User: The target is an insertion element IS402-like domain-containing protein from Lysobacter. Its sequence is: MNEESSVERGITILSDLEWRRINEALPSNLAARARNQKAKYRGFVEAVLWVACNKAFWSEIPEMYGAWRPIYVRYMRWCKAGVWKVVEKSIGHEKAVVAHALGSLLGQQQYSQQKRSLRSARGVPERIGFEQ

The starting design is a 93-residue minibinder: NEMSLKESVKELLARKLRELNRAGLKGGIEIAKDIIAELEEIAESDDEKDIVAYLKEMLADNSNEDPEDAIEIIKDYLEDDFGIDLEDYEEEE

Backbone model:
């Protein structure tokens, strides 16, 4: 089933071939789900790449990608599972700037978590994403 | 893992997920509570149990901010971490 028509209303950073390359590189059970629910998973990855490329707060994600909190929660779950390193590696040379942006987001998130852990002794609410 | 009870609960969860996809907000919250209860029955690993505890607290406390977001997060965990894939079960409609 092709679900790309529902994703077409959003901004797409990846071509169809680039998305297929990423999908094929995902862990096998996740790859199968992404093939069966292409609009959902491609839209999710596109939203994360949008945050990375724009150095945005997660709450700034355009609503056409979906609600930002579920997107952020899934992003963090993929961080824990090591999936984003696979995605980063699968982005081709023609989009090296996008791969670099994703790598920067992943690095910034790790650093921010360390700083927040030291700071959260005060219980300060945070916005998640790039701090600059 | 060939537990007959666990497979029966997974079939029930697939039906509830299908219902959740069609529900309005109020009905969806009640279905989500039922889903969490069933997940608690089949959670085995420490990670799965931590997820269930998180989902219970998140749903109970997020009615004031974004209950639709809470429902969507529950759907994602059901599919991703508990292996409920609607493609594996027949539609009943």

What site does it face?

Model: A mostly helical, positively charged patch, where target R33, K40, R69, R74 and R77 accompany the nonpolar P70 and V73. The binder meets it with its acidic fourth helix and a nearby loop. All structures and binding outcomes here are predictions, with no experimental measurements behind them. Each mutant is compared with the baseline, the best design so far.

User: Is the binder's D80Q mutant predicted to be stronger?

Model: No, it's a weaker binder in the prediction. Binder D80, in helix 4, forms salt bridges with target R33, R74 and R77 and a hydrogen bond with Y41. With glutamine, no reliable pose emerges, probably because a neutral amide cannot balance that arginine cluster.

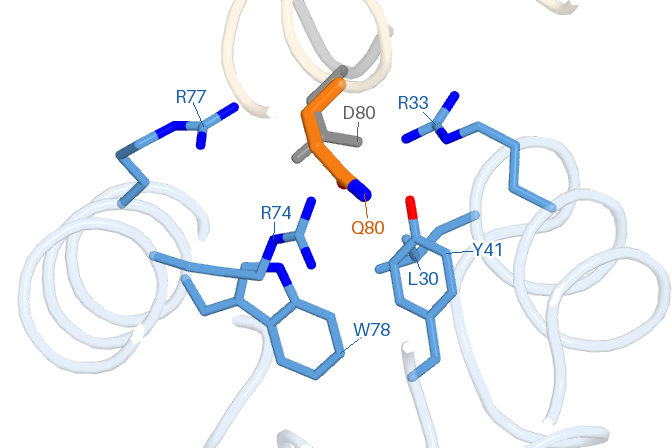
D80Q overlaid on the baseline pose near target R33, R74 and R77, with the old side chain gray, the new one orange and target residues blue. The close-ups each come from a single predicted structure, whose polar contacts are dashed; the text counts only contacts that most of the models share.

User: Is D47Y predicted to bind the target more strongly?

Model: No, it appears to bind more weakly. Binder D47, in helix 3, has no lasting target contact in this design, yet tyrosine leaves the binder's placement uncertain. The contacts don't explain it, though losing negative charge may matter.

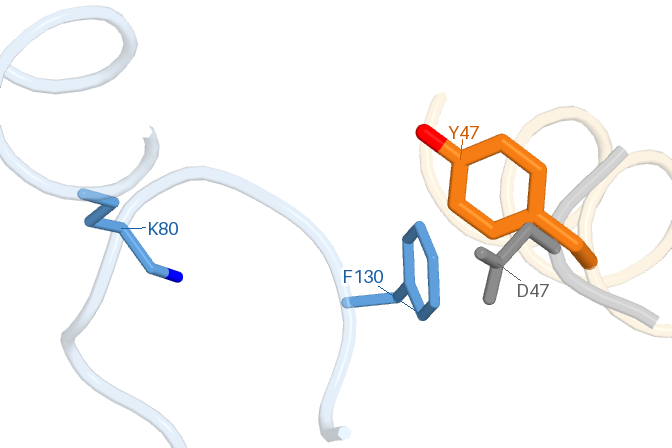
D47Y with target K80 and F130.

User: Assess whether D80N damages binding.

Model: It does; predicted binding suffers. Asparagine nearly matches aspartate in shape but cannot form its salt bridges to the target arginines, and the pose becomes doubtful. Together with D80Q, this suggests that the charge is important here.

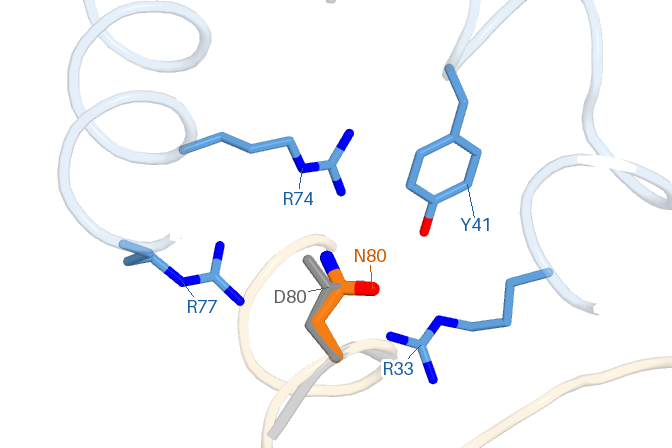
D80N on the baseline pose, with target R33, Y41, R74 and R77.

User: Does the binder do better with D76Y?

Model: No, it is predicted to bind worse. Binder D76, in helix 4, pairs with target K40 and R74 and has a backbone hydrogen bond with R77. The mutant has no dependable pose; a bulky ring may fit poorly among those side chains.

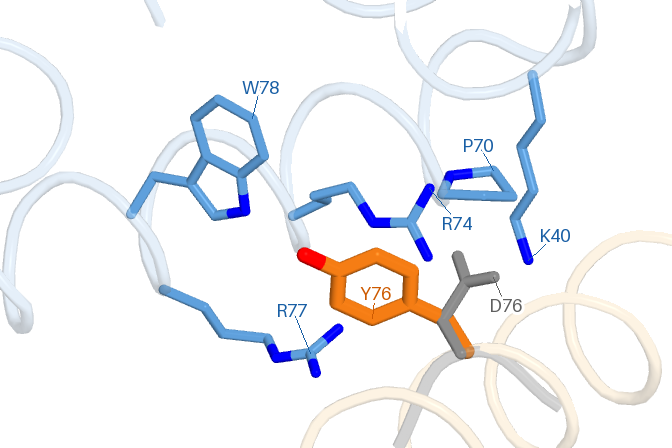
D76Y on the baseline pose, with target K40, R74 and R77.

User: Check whether D76N gives the target a stronger partner than the baseline.

Model: Yes, a far stronger predicted partner, and it becomes the baseline. Binder N76 gives up the salt bridges to target K40 and R74, but hydrogen-bonds to R74 and still rests against it. The binder repositions: its D47 pairs with target R77, its E79 pairs with target R74, and its D80 leaves target R77 and gains a hydrogen bond to W78. A small neutral amide may let the surrounding acids find better arrangements.

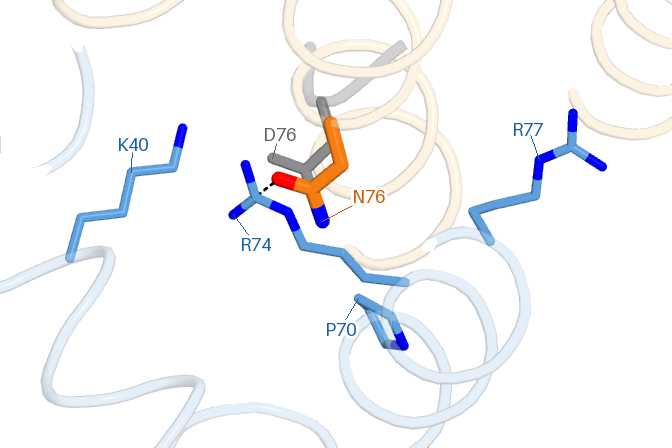
D76N with target K40, P70, R74 and R77.

User: Could E65R boost affinity for the target?

Model: No, it likely reduces binding sharply, by prediction. Binder E65, in a loop, forms a salt bridge with target R69, whereas arginine finds no steady partner and may be repelled. The pose moves, separating binder D47 from target R77 and K80, and binder E79 from target Y41.

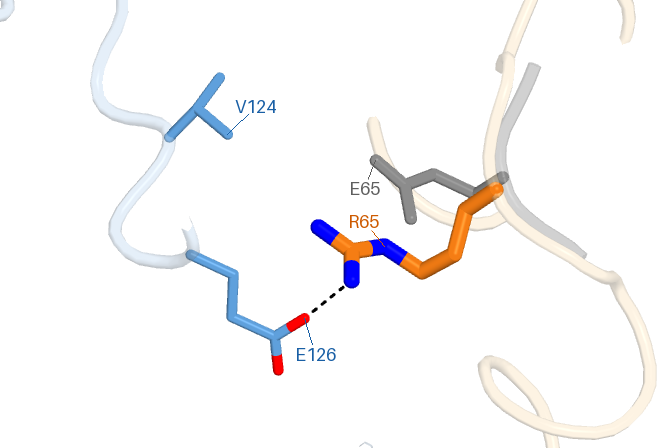
E65R with target V124 and E126, the old binder overlaid on the new pose.

User: Is the D69N mutant a stronger binder?

Model: No, it's predicted to be much weaker. In the baseline, binder D69 of helix 4 lies against target P70; with asparagine, the complex cannot be modelled confidently. That contact alone doesn't explain the loss, but attraction to nearby target R69, its salt-bridge partner in the starting design, may contribute.

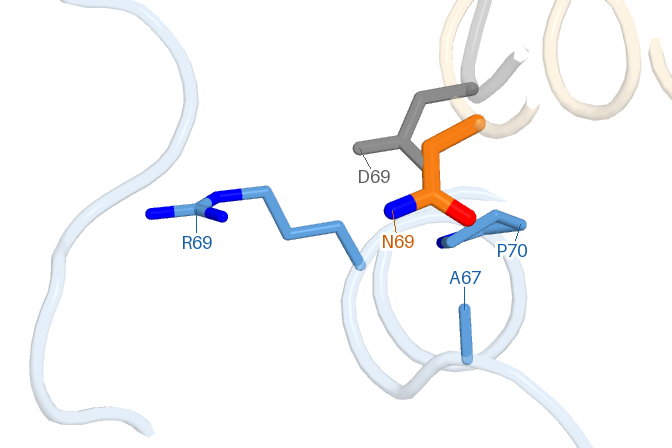
D69N with target A67, R69 and P70.

User: Is E79Q predicted to bind more strongly?

Model: No, it appears to bind far more weakly. Binder E79, in helix 4, bridges target K40 and R74, hydrogen-bonds to Y41, and meets R33 through packing and a backbone hydrogen bond. Glutamine keeps the length yet yields no convincing pose, which points to a need for the charge.

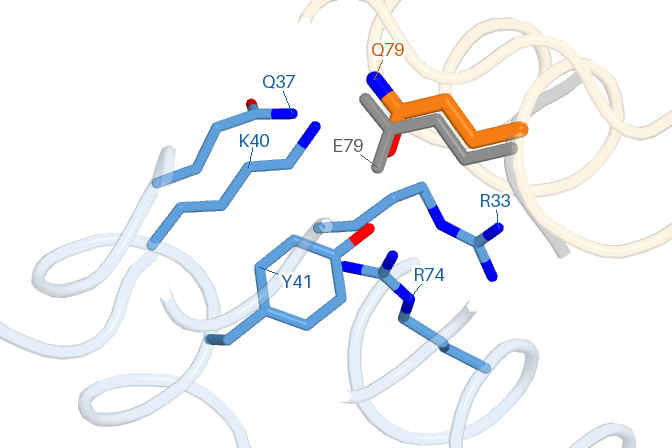
E79Q on the baseline pose, with target R33, K40, Y41 and R74.

User: Assess whether E65D damages binding.

Model: It does; computed binding suffers. Binder residue 65 loses its salt bridge with target R69, and as the pose changes, binder D47 loses those with target R77 and K80. Aspartate retains the charge but is one methylene shorter, so reach seems to matter in this loop.

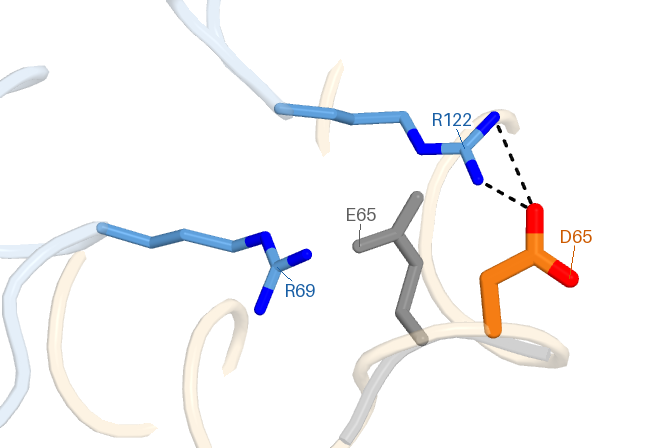
E65D with target R69 and R122.

User: Does the binder hold the target better with D80Y?

Model: No, far worse in the prediction. Binder D80 now pairs with target R33 and R74 and hydrogen-bonds to W78. Tyrosine leaves the pose unresolved, plausibly because it removes the charge and crowds the arginines.

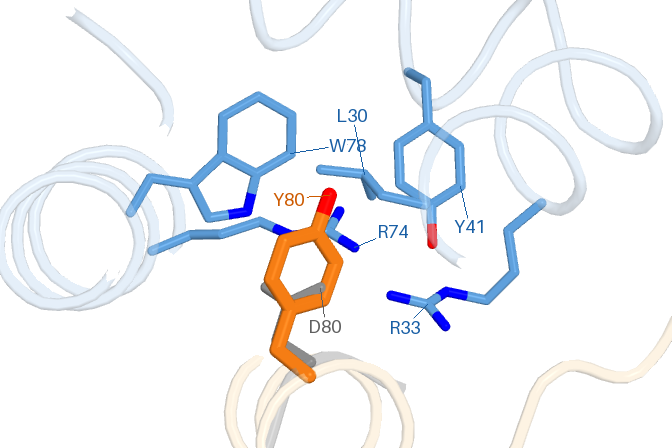
D80Y on the baseline pose, with target R33, R74 and W78.

User: Check whether R15E gives the target a stronger partner.

Model: Yes, a stronger one as modelled, so R15E joins D76N in the baseline. Binder position 15, in helix 1, has no stable target contact before or after. The pose adjusts, bringing binder D47 against target K80 and binder Y54 against target V73. Binder D47 loses its bridge to target R77, and binder E87 leaves target N36. Reversing the charge may improve long-range attraction to this basic site.

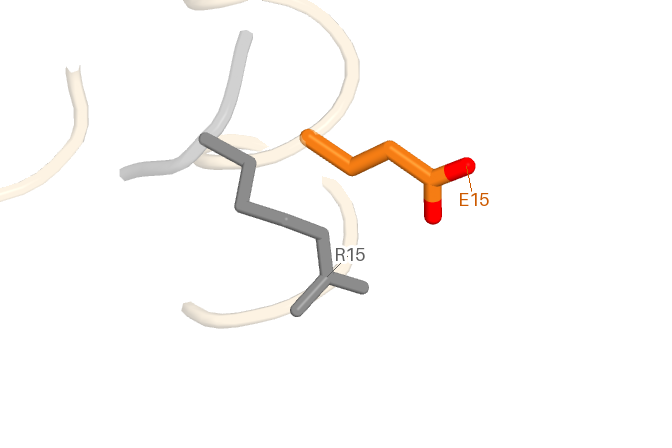
R15E, with no target residue near enough to draw.

User: Could D69E boost affinity?

Model: No, it is expected to reduce binding greatly. Binder D69 sits against target P70, and glutamate gives no trustworthy pose despite keeping the charge. Since asparagine also fares badly, the position seems to need both a short side chain and a negative charge.

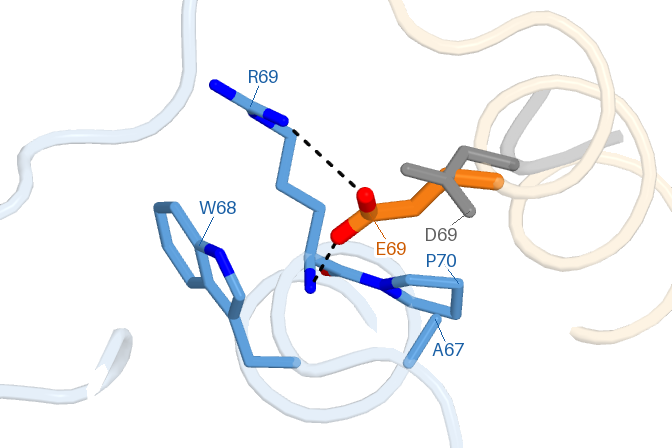
D69E with target A67, W68, R69 and P70.

User: Is the I51V mutant a stronger binder?

Model: No, it's predicted to bind about as well, and the baseline keeps I51. Both side chains rest against target R77 from binder helix 3, so isoleucine's extra carbon seems dispensable.

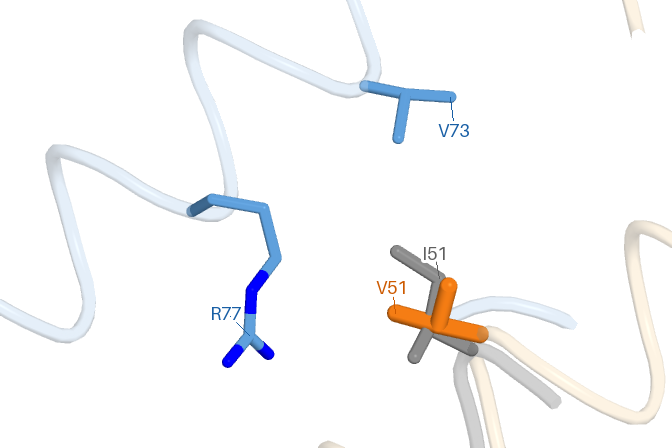
I51V with target V73 and R77.

User: On the present baseline, is D80N predicted to bind more strongly?

Model: No, it appears to bind much more weakly. Here binder D80 forms salt bridges with target R74 and R77 and a hydrogen bond with W78. Asparagine again leaves no credible pose, suggesting that the need for charge persists as the partners change.

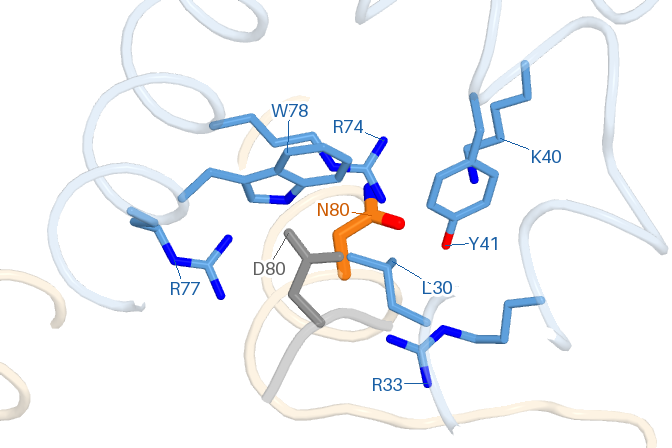
D80N on the baseline pose, with target R33, R74, R77 and W78.

User: Assess whether E72K damages binding.

Model: It does; predicted binding suffers badly. Binder E72, in helix 4, touches target P70, as does the lysine, although the pose moves. With that contact preserved, a likely cause is the positive charge facing an already positive surface.

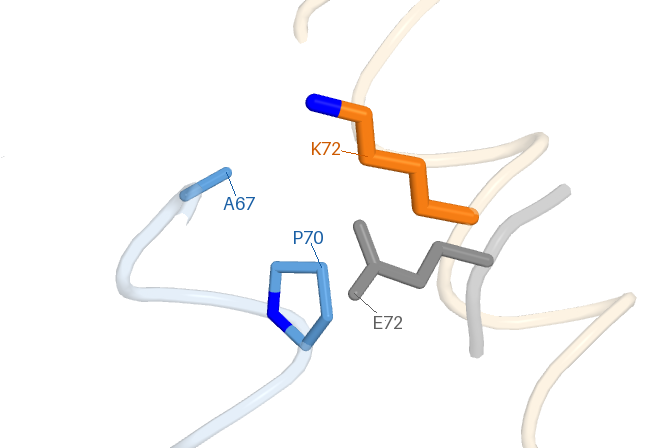
E72K with target A67 and P70.

User: Does the binder do better with D47E?

Model: No, modelled binding is far worse. Binder D47 now lies against target K80 and forms a salt bridge with it. Glutamate makes the placement unreliable, perhaps because its extra length puts the charge out of position.

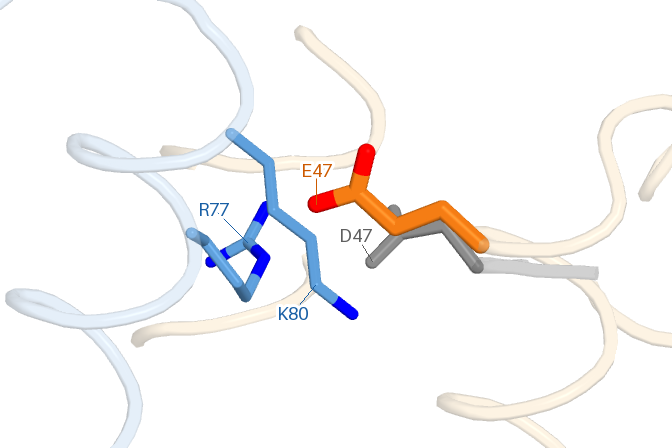
D47E on the baseline pose, with target R77 and K80.

User: Check whether Y77P gives the target a stronger partner.

Model: No, a much weaker one by prediction. Binder Y77 leans on target R77, and proline does too. However, proline lacks a backbone amide hydrogen and probably distorts helix 4. In the altered pose, binder Y54 moves from target V73 to R77, binder D69 replaces E65 as the partner of target R69, and binder N76 hydrogen-bonds to the backbone of target P70. Binder D47 also loses its packing against target K80.

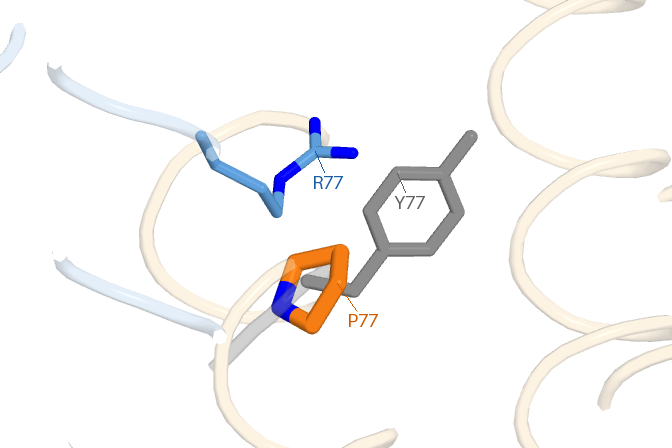
Y77P with target R77.

User: Could E79D boost affinity?

Model: Yes, it is expected to boost binding, and it is carried into the baseline. Binder D79 keeps the salt bridges with target K40 and R74 and the backbone hydrogen bond with R33, while adding a salt bridge to R33. Its hydrogen bond to target Y41 goes, as does the one from binder N76 to target R74. The shorter acid seems to sit better among the positive groups, consistent with the need for charge suggested by E79Q.

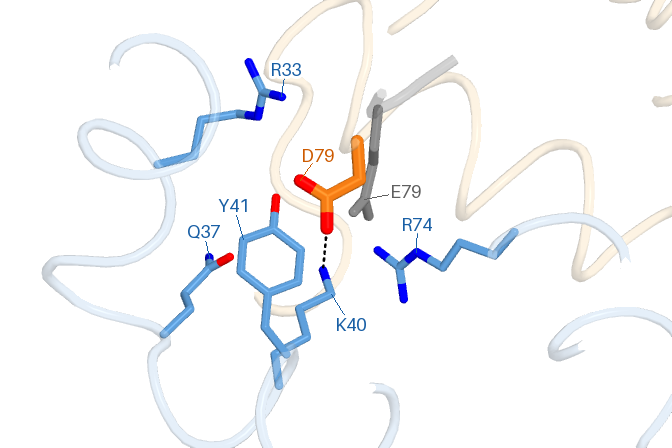
E79D with target R33, K40, Y41 and R74.

User: Is the K16F mutant a stronger binder?

Model: No, it's predicted to be far weaker. Neither residue at binder position 16, in helix 1, contacts the target steadily. Still, the pose changes: binder Y54 loses target R69 and V73, and binder E65 loses its bridge to target R69. Phenylalanine might disturb the binder's own packing, but the contacts don't show why it moves.

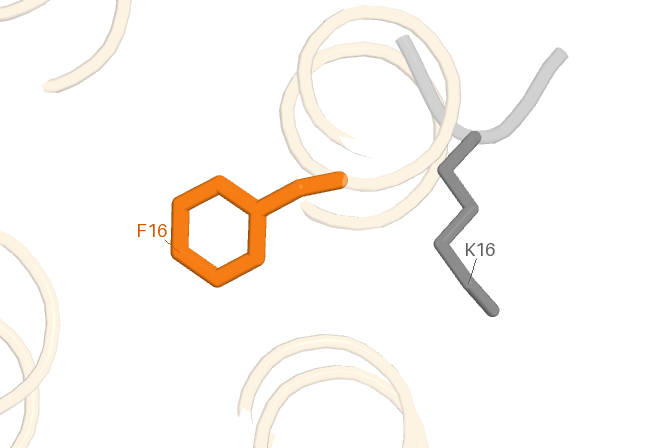
K16F, with the old binder overlaid on the new pose and no target residue near enough to draw.

User: Which design is best overall?

Model: The one carrying R15E, D76N and E79D: NEMSLKESVKELLAEKLRELNRAGLKGGIEIAKDIIAELEEIAESDDEKDIVAYLKEMLADNSNEDPEDAIEIIKNYLDDDFGIDLEDYEEEE

It is predicted to bind far better than the starting design, with a confidently modelled interface.

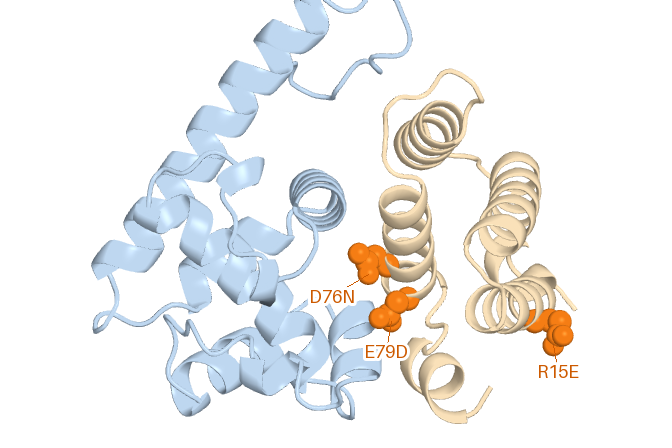
The final complex, with the target pale blue, the binder pale orange and the side chains changed by R15E, D76N and E79D as orange spheres.

User: What does this target want from a binder?

Model: The predictions favor precisely placed acids. On binder helix 4, D79 engages target R33, K40 and R74, while D80 engages target R74, R77 and W78. Length matters too: the binder does better with aspartate at 47, 69 and 79, but with glutamate at 65, which reaches target R69. Binder position 76 is the exception, favoring neutral asparagine beside target R74. Away from the interface, glutamate is favored over arginine at binder position 15.

Packing supports these charges. Binder Y54 and I73 cover target V73; binder D69, E72 and I73 meet target P70; and binder I51 and Y77 rest on target R77, with valine about as good at 51.

The predictions argue against neutralizing binder positions 69, 79 or 80, adding positive charge at 65 or 72, placing aromatic rings at 16, 47, 76 or 80, and putting proline into the helix at 77.